Designing a helical minibinder against a bacterial mRNA interferase

A phenylalanine projecting from a helix was the most distinctive residue of the site on the target, a bacterial mRNA interferase. Its ring offered a nonpolar surface among charged neighbours. The starting binder had 76 residues and met this site with two helices.

Target sequence: MMRPRRGEVWLVDFGEPVGREQSRPRPAVVASADALNESPAGVIMVVPCTTARRGLPSHIEIEPGESGLDGVSYAKCEDLKSISEQRLITRLGRVGPEVSFSIGRVLRFLLEL

Starting binder sequence: RRFTRRERRRRKRLLEEWAAYRDEWDAAAVRYFRLMGEAARNGASGAILREARSLQRRMRAALARQDQAGEEYLRV

Folding the sequences together gives this model.
């Protein structure tokens, strides 16, 4: 009965890989508005995380702690994707306002909004 | 860049305001889309349309305040 909320970090089953897509459960930040997350659409939008540091301006650093991550990770904003909420495995934690604000800024930039 | 203690406090307050206005927008949007789904299924009464307009005004106001807080944060 746990509903995903914007800013939460979840472990996600992304399913079968296609090309170089991630193929194993990975953490992701819920990026969609709660109006979508709580809707009967059954989908949410997430930003997958990686531990690999690439230095890209579209990657937002997330510290361990309240995020529930074991170490420093990076939200890959260019990898934003829509997934079925059924792919959510477990809630790890949440990001703080600064990370949430930064993700929003990068997504607006990438989408020309 | 490095921030003074006063600047750090101001930045924290602005992010909290930004997040609070985003939460206001989210709450209103949840209600708004619920009403629109009901209207699509059962038709839109005058009461439903009045509430939807009120929610749209709240959403617009919350978004404007959220944008203002974010812009001020960037200026610090």
């Amino acid at each position: 009965m746990m509903r995903p909320r914007r800013g939460e970090v979840w472990l996600v089953d992304f399913g079968e890989p296609v090309g170089r897509e991630q193929s194993r459960p990975r953490p992701a930040v819920v990026a969609s508005a709660d109006a979508l997350n709580e809707s009967p659409a059954g989908v949410i939008m997430v930003v997958p995380c990686t531990t690999a540091r690439r230095g890209l301006p579209s990657h937002i650093e997330i510290e361990p702690g309240e995020s529930g991550l074991d170490g420093v990770s990076y939200a890959k904003c260019e990898d934003l994707k829509s997934i079925s909420e059924q792919r959510l495995i477990t809630r790890l934690g949440r990001v703080g306002p600064e990370v949430s604000f930064s993700i929003g800024r990068v997504l607006r930039f990438l989408l020309e909004l | 860049r490095r921030f003074t203690r006063r600047e750090r406090r101001r930045r924290k307050r602005l992010l909290e305001e930004w997040a609070a206005y985003r939460d206001e927008w989210d709450a209103a949007a949840v209600r708004y889309f619920r009403l629109m789904g009901e209207a699509a299924r059962n038709g839109a009464s005058g009461a439903i349309l009045r509430e939807a307009r009120s929610l749209q005004r709240r959403m617009r106001a919350a978004l404007a305040r959220q944008d203002q807080a974010g812009e001020e944060y960037l200026r610090v």

All structures and binding outcomes described here were computed predictions, and none was measured experimentally.

In the starting model, the binder's Leu15 and Trp18 (first helix) and Tyr73 and Leu74 (second helix) surrounded that phenylalanine, target Phe101. Further along the first helix, Arg22 lay against target Arg6, while Asp26, Val30 and Phe33 covered the target's Asp34, Ala35 and Glu38. Each mutant was made from and compared with the best design so far, called the reference.

1. Changing binder arginine 5 to proline greatly reduced predicted binding. Arg5 had no lasting contact with the target, yet the mutant could not be placed reliably. Proline lacks a backbone amide hydrogen and may have disturbed the first helix.

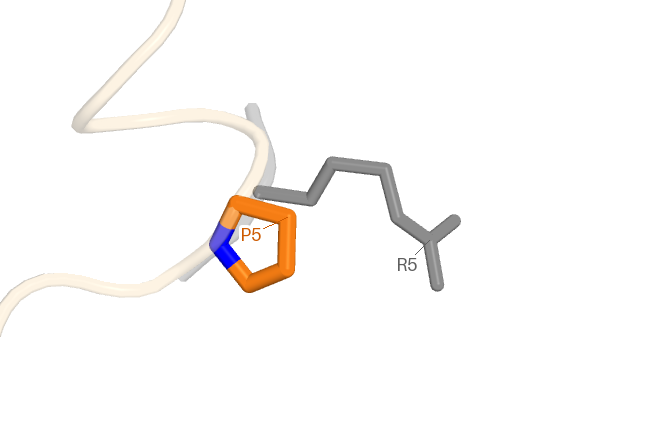
Arginine 5 (gray) to proline (orange), with no target residue (blue in other close-ups) near enough to draw. Throughout, dashed lines are the polar contacts of just the one model drawn; the text counts only contacts that most of the models share.

2. With alanine 29 changed to leucine and leucine 74 to methionine, the modelled interaction became much weaker. Ala29 had only grazed target Ala35, whereas Leu74 had rested on target Phe101 and Arg105. No dependable complex emerged, perhaps through crowding at position 29 or a looser fit at 74.

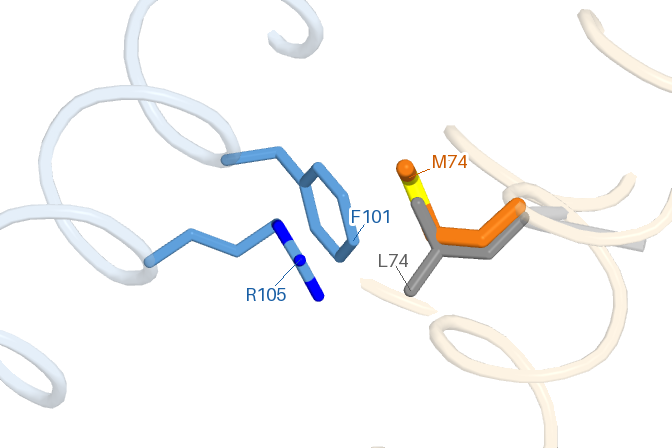
Leucine 74 to methionine, overlaid on the reference pose beside target Phe101 and Arg105.

3. The mutant combining arginine 22 to tyrosine with aspartate 26 to leucine ranked far worse. Both original residues sat near like charges, target Arg6 and Asp34 respectively, but removing these apparent repulsions left the binder's position uncertain. Loss of the hydrogen bond from Arg22 to target Ser100, or a nonpolar leucine in polar surroundings, may have outweighed any relief.

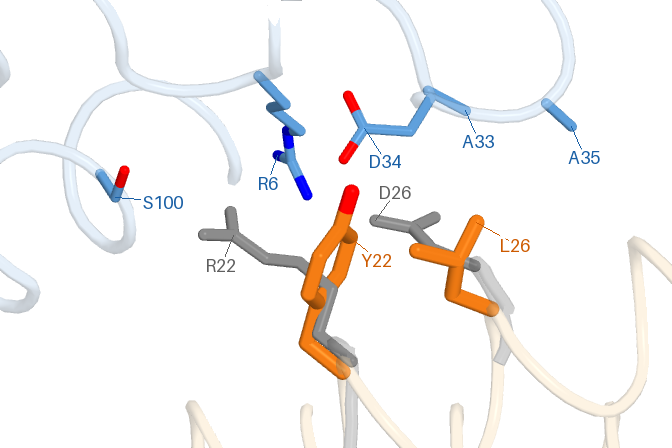
Arginine 22 to tyrosine and aspartate 26 to leucine, with target Arg6, Asp34 and Ser100.

4. Changing tryptophan 18 to tyrosine was predicted to diminish binding sharply. Trp18 had lain across target Ser100 and Phe101, and the mutant had no well-defined placement. Because this change stood alone, it suggested that a smaller aromatic ring could not replace the broad indole surface.

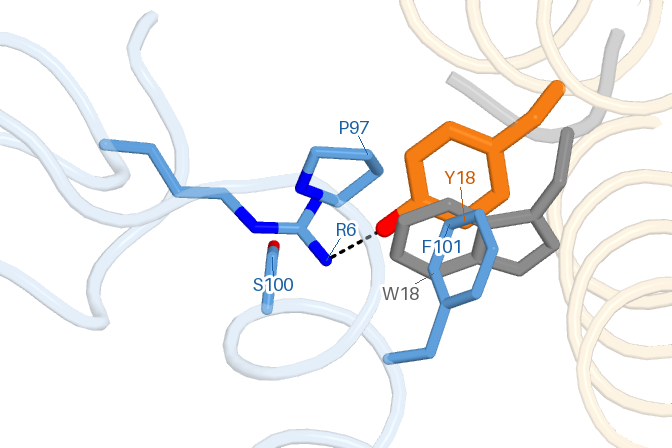
Tryptophan 18 to tyrosine, with target Arg6, Pro97, Ser100 and Phe101.

5. Predicted binding fell steeply when arginine 22 was changed to tyrosine and tyrosine 73 to alanine. The arginine's bond to target Ser100 and the ring lying against target Phe101 were removed together, so the unresolved complex could not be attributed to either alone.

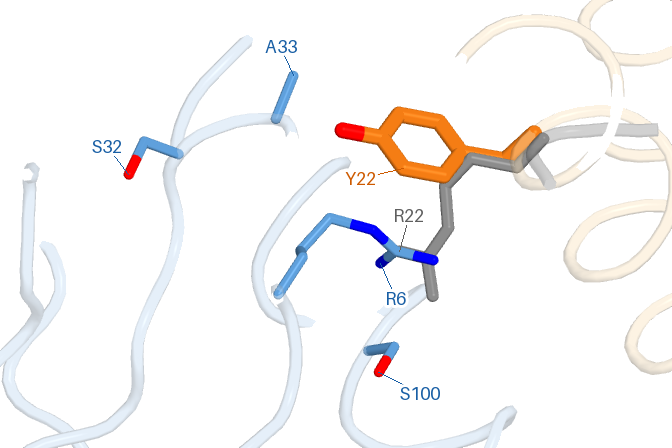
Arginine 22 to tyrosine, with target Arg6, Ser32, Ala33 and Ser100.

6. Pairing tryptophan 18 to tyrosine with aspartate 26 to glutamate made the modelled interaction far weaker. No reliable arrangement remained to show how the longer acid would sit beside target Asp34. Losing the indole against target Phe101 had already sufficed for such a result, leaving the glutamate's effect unknown.

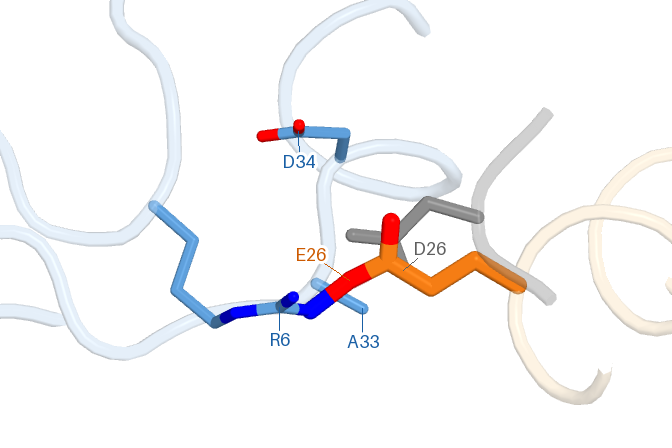
Aspartate 26 to glutamate, with target Arg6, Ala33 and Asp34.

7. Changing tyrosine 73 to valine improved predicted binding, and this mutant became the reference. Valine kept the contact with target Phe101. Elsewhere, binder Arg11 and Arg34 gained salt bridges to target Glu98 and Glu38 respectively, and binder Ala19 met target Pro97. The compact side chain may have let the first helix settle more closely along the site.

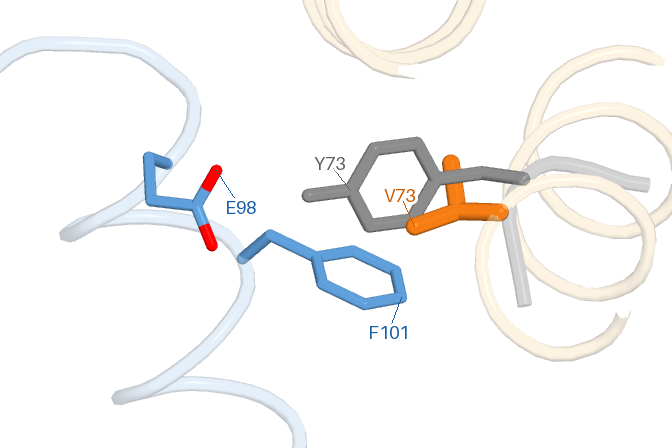
Tyrosine 73 to valine, with target Glu98 and Phe101.

8. Changing leucine 15 to phenylalanine and aspartate 26 to asparagine gave a mutant that ranked much worse. In the reference, Leu15 fitted against target Pro97, Glu98 and Phe101, and Asp26 now formed a salt bridge with target Arg6. Either the added bulk or the lost charge could explain why the mutant found no clear position.

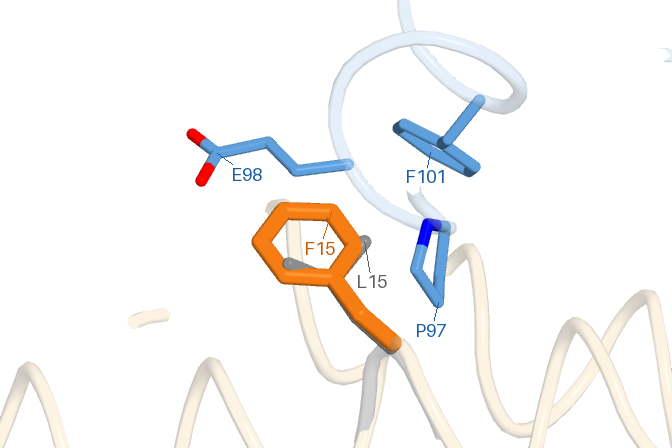
Leucine 15 to phenylalanine, with target Pro97, Glu98 and Phe101.

9. The modelled interaction grew stronger with arginine 22 changed to glutamine and serine 54 to aspartate, and both changes were carried forward. Gln22 gave up the hydrogen bond to target Ser100 but still lay against target Arg6, now without a competing positive charge. Position 54 made no persistent target contact before or after. Relief of repulsion was therefore a plausible explanation, although neither change was tested alone.

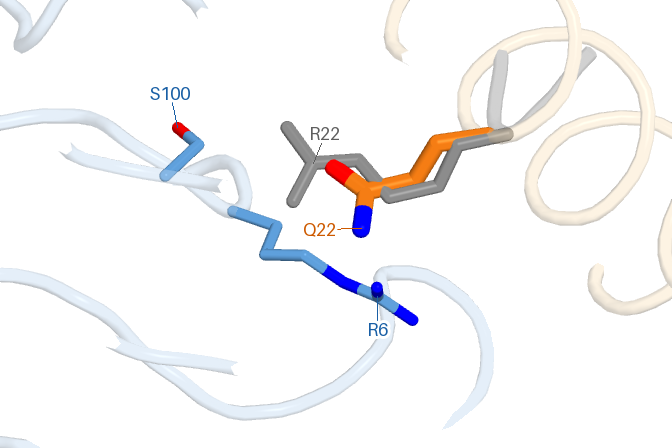
Arginine 22 to glutamine, with target Arg6 and Ser100.

10. Changing both leucine 15 and phenylalanine 33 to methionine greatly reduced predicted binding. Leu15 had occupied the patch around target Pro97, and Phe33 had covered target Ala35. The mutant's placement was uncertain, possibly because flexible methionine reproduced one or both shapes poorly.

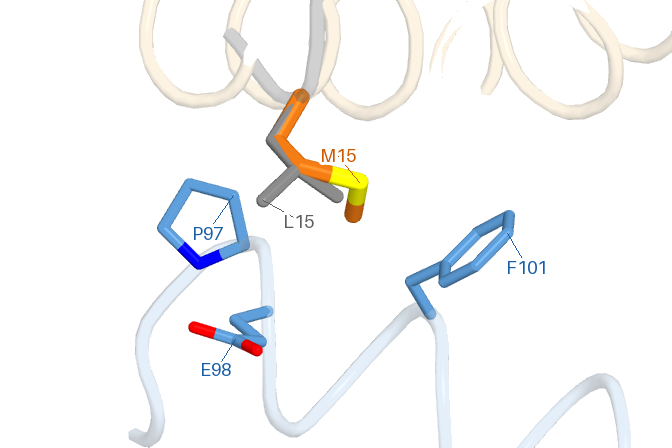
Leucine 15 to methionine, overlaid on the reference pose beside target Pro97, Glu98 and Phe101.

11. The change of glutamate 16 to aspartate ranked far worse. Both acids only brushed target Pro97, and binder Gln22 even gained a hydrogen bond to target Arg6. The contacts did not explain this result.

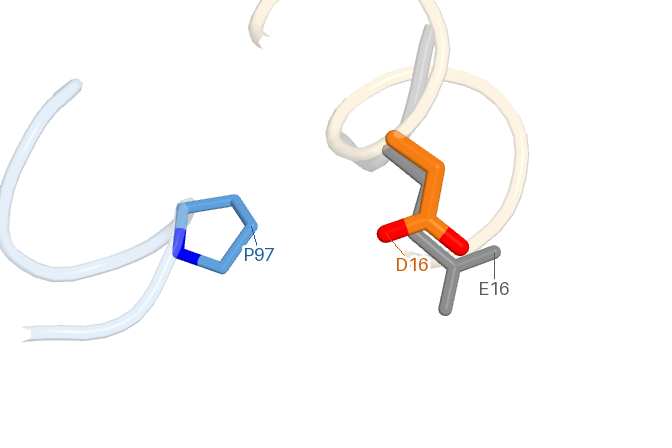
Glutamate 16 to aspartate, with target Pro97.

12. Together, aspartate 26 to glutamate and aspartate 67 to phenylalanine were predicted to diminish binding severely. Asp26 had bridged to target Arg6 and hydrogen-bonded to the backbone of target Asp34. The mutant adopted a different pose, with Glu26 against target Phe109 and the previously unengaged position 67 on target Pro97, Glu98 and Phe101. The new ring may have competed for the patch normally held by binder Leu15.

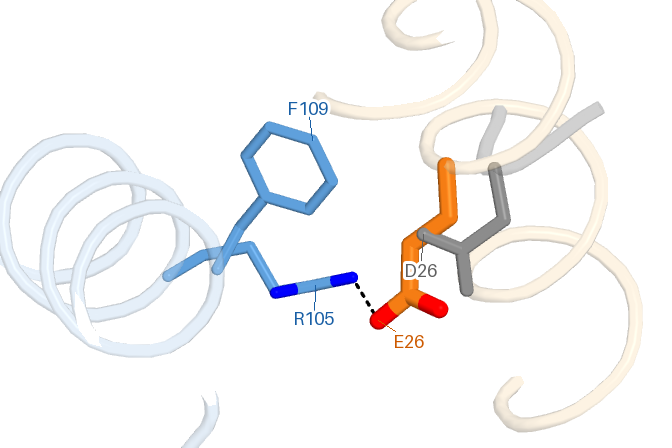
Aspartate 26 to glutamate, with the reference overlaid on the mutant's pose beside target Arg105 and Phe109.

13. Changing tryptophan 18 to tyrosine while returning glutamine 22 to arginine made the modelled interaction much weaker. The binder could not be positioned with confidence. Since earlier references had accommodated Arg22 beside target Arg6, the likelier cause was the loss of tryptophan against target Ser100 and Phe101.

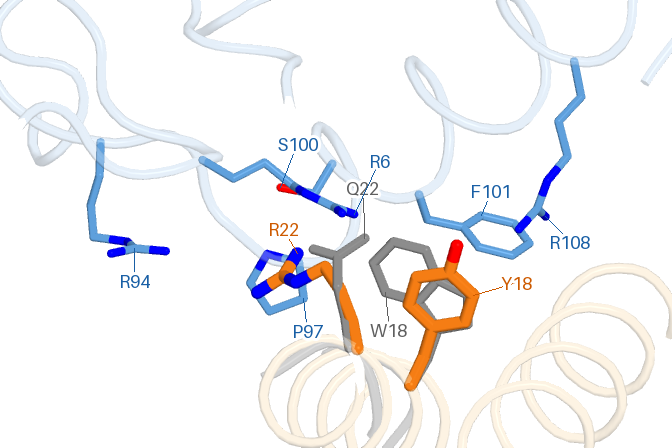
Tryptophan 18 to tyrosine and glutamine 22 to arginine, overlaid on the reference pose near target Arg6, Pro97, Ser100 and Phe101.

14. Predicted binding was sharply reduced when glutamine 22 and aspartate 26 were both changed to asparagine. Both had engaged target Arg6, and no trustworthy complex was obtained without them. Shorter reach at position 22, neutrality at 26, or both may have been responsible.

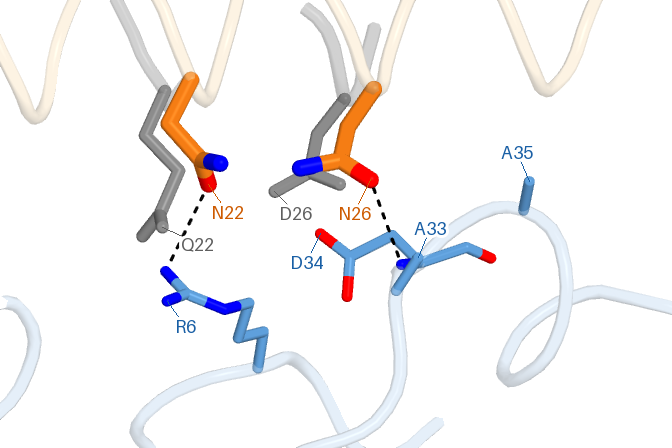
Glutamine 22 and aspartate 26 to asparagine, with target Arg6, Ala33, Asp34 and Ala35.

15. Changing glutamate 24 to arginine and alanine 28 to leucine was predicted to boost binding, and both changes entered the reference. Neither position held a steady contact with the target in either design, so the interface offered no explanation. An effect on the binder's own fold was possible.

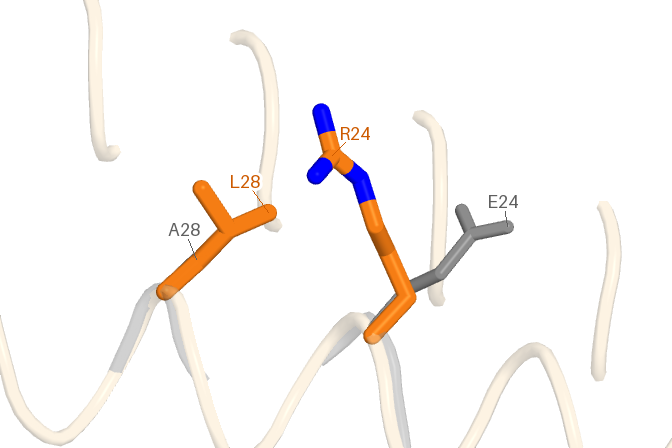
Glutamate 24 to arginine and alanine 28 to leucine, with no target residue near enough to draw.

16. The mutant with leucine 15 changed to methionine and phenylalanine 33 to isoleucine ranked much worse. Their respective contacts around target Pro97 and Ala35 gave way to an ill-defined complex. Met15 was shared with mutant 10, but so was the loss of Phe33, and the two effects could not be separated.

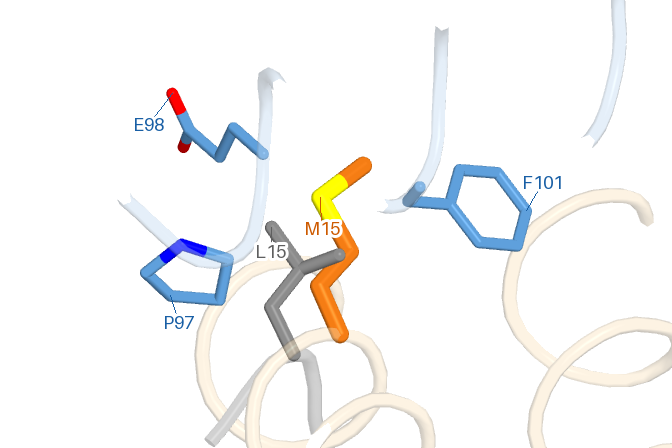
Leucine 15 to methionine, with target Pro97, Glu98 and Phe101.

17. Changing aspartate 26 to threonine left the modelled interaction far weaker. Threonine could not preserve the salt bridge to target Arg6, might not reach the backbone of target Asp34, and yielded no reliable placement. This single change suggested that the short carboxylate was valuable despite the like charge nearby.

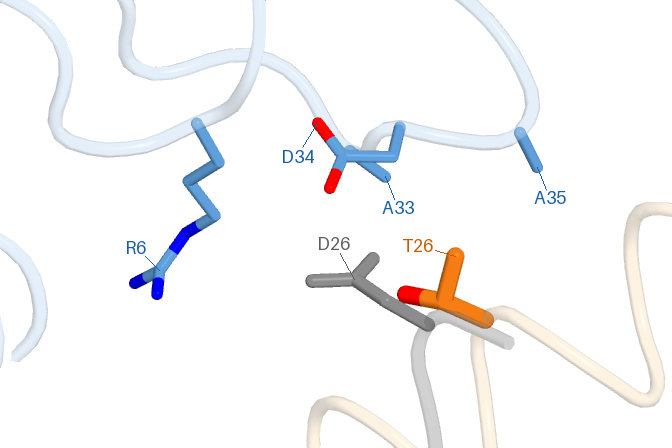
Aspartate 26 to threonine, with target Arg6, Ala33, Asp34 and Ala35.

The best design overall was mutant 15, which ranked far better than the starting binder and had a confidently predicted interface. It carried tyrosine 73 to valine, arginine 22 to glutamine, serine 54 to aspartate, glutamate 24 to arginine and alanine 28 to leucine.

Final binder sequence: RRFTRRERRRRKRLLEEWAAYQDRWDALAVRYFRLMGEAARNGASGAILREARDLQRRMRAALARQDQAGEEVLRV

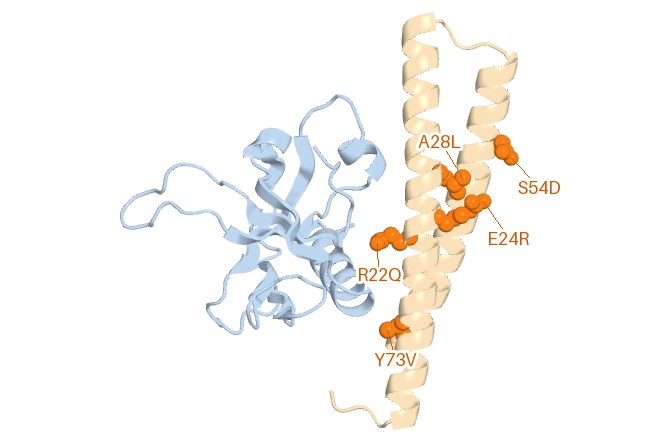
The final complex, with the target pale blue, the binder pale orange and side chains that differ from the start as orange spheres.

The predictions favored a nonpolar cluster around target Phe101, formed by the binder's Leu15, Trp18, Val73 and Leu74, with Ala19 nearby on target Pro97. Single changes supported a broad indole at 18 and a compact valine at 73. At the polar part of the site, the favored binder set a neutral glutamine at 22 and an aspartate at 26 against target Arg6. Binder Val30 and Phe33 covered target Asp34, Ala35 and Glu38, while binder Arg11 and Arg34 paired with target Glu98 and Glu38.

The predictions argued against tyrosine at 18, proline early in the first helix and, for unclear reasons, aspartate at 16. Every mutant replacing binder Asp26 ranked far worse, although only threonine was tested alone. Replacing Leu15, Ala29, Phe33 or Leu74, placing tyrosine or asparagine at 22, and adding an aromatic ring at 67 were disfavored only in paired changes, and so remained more tentative things to avoid.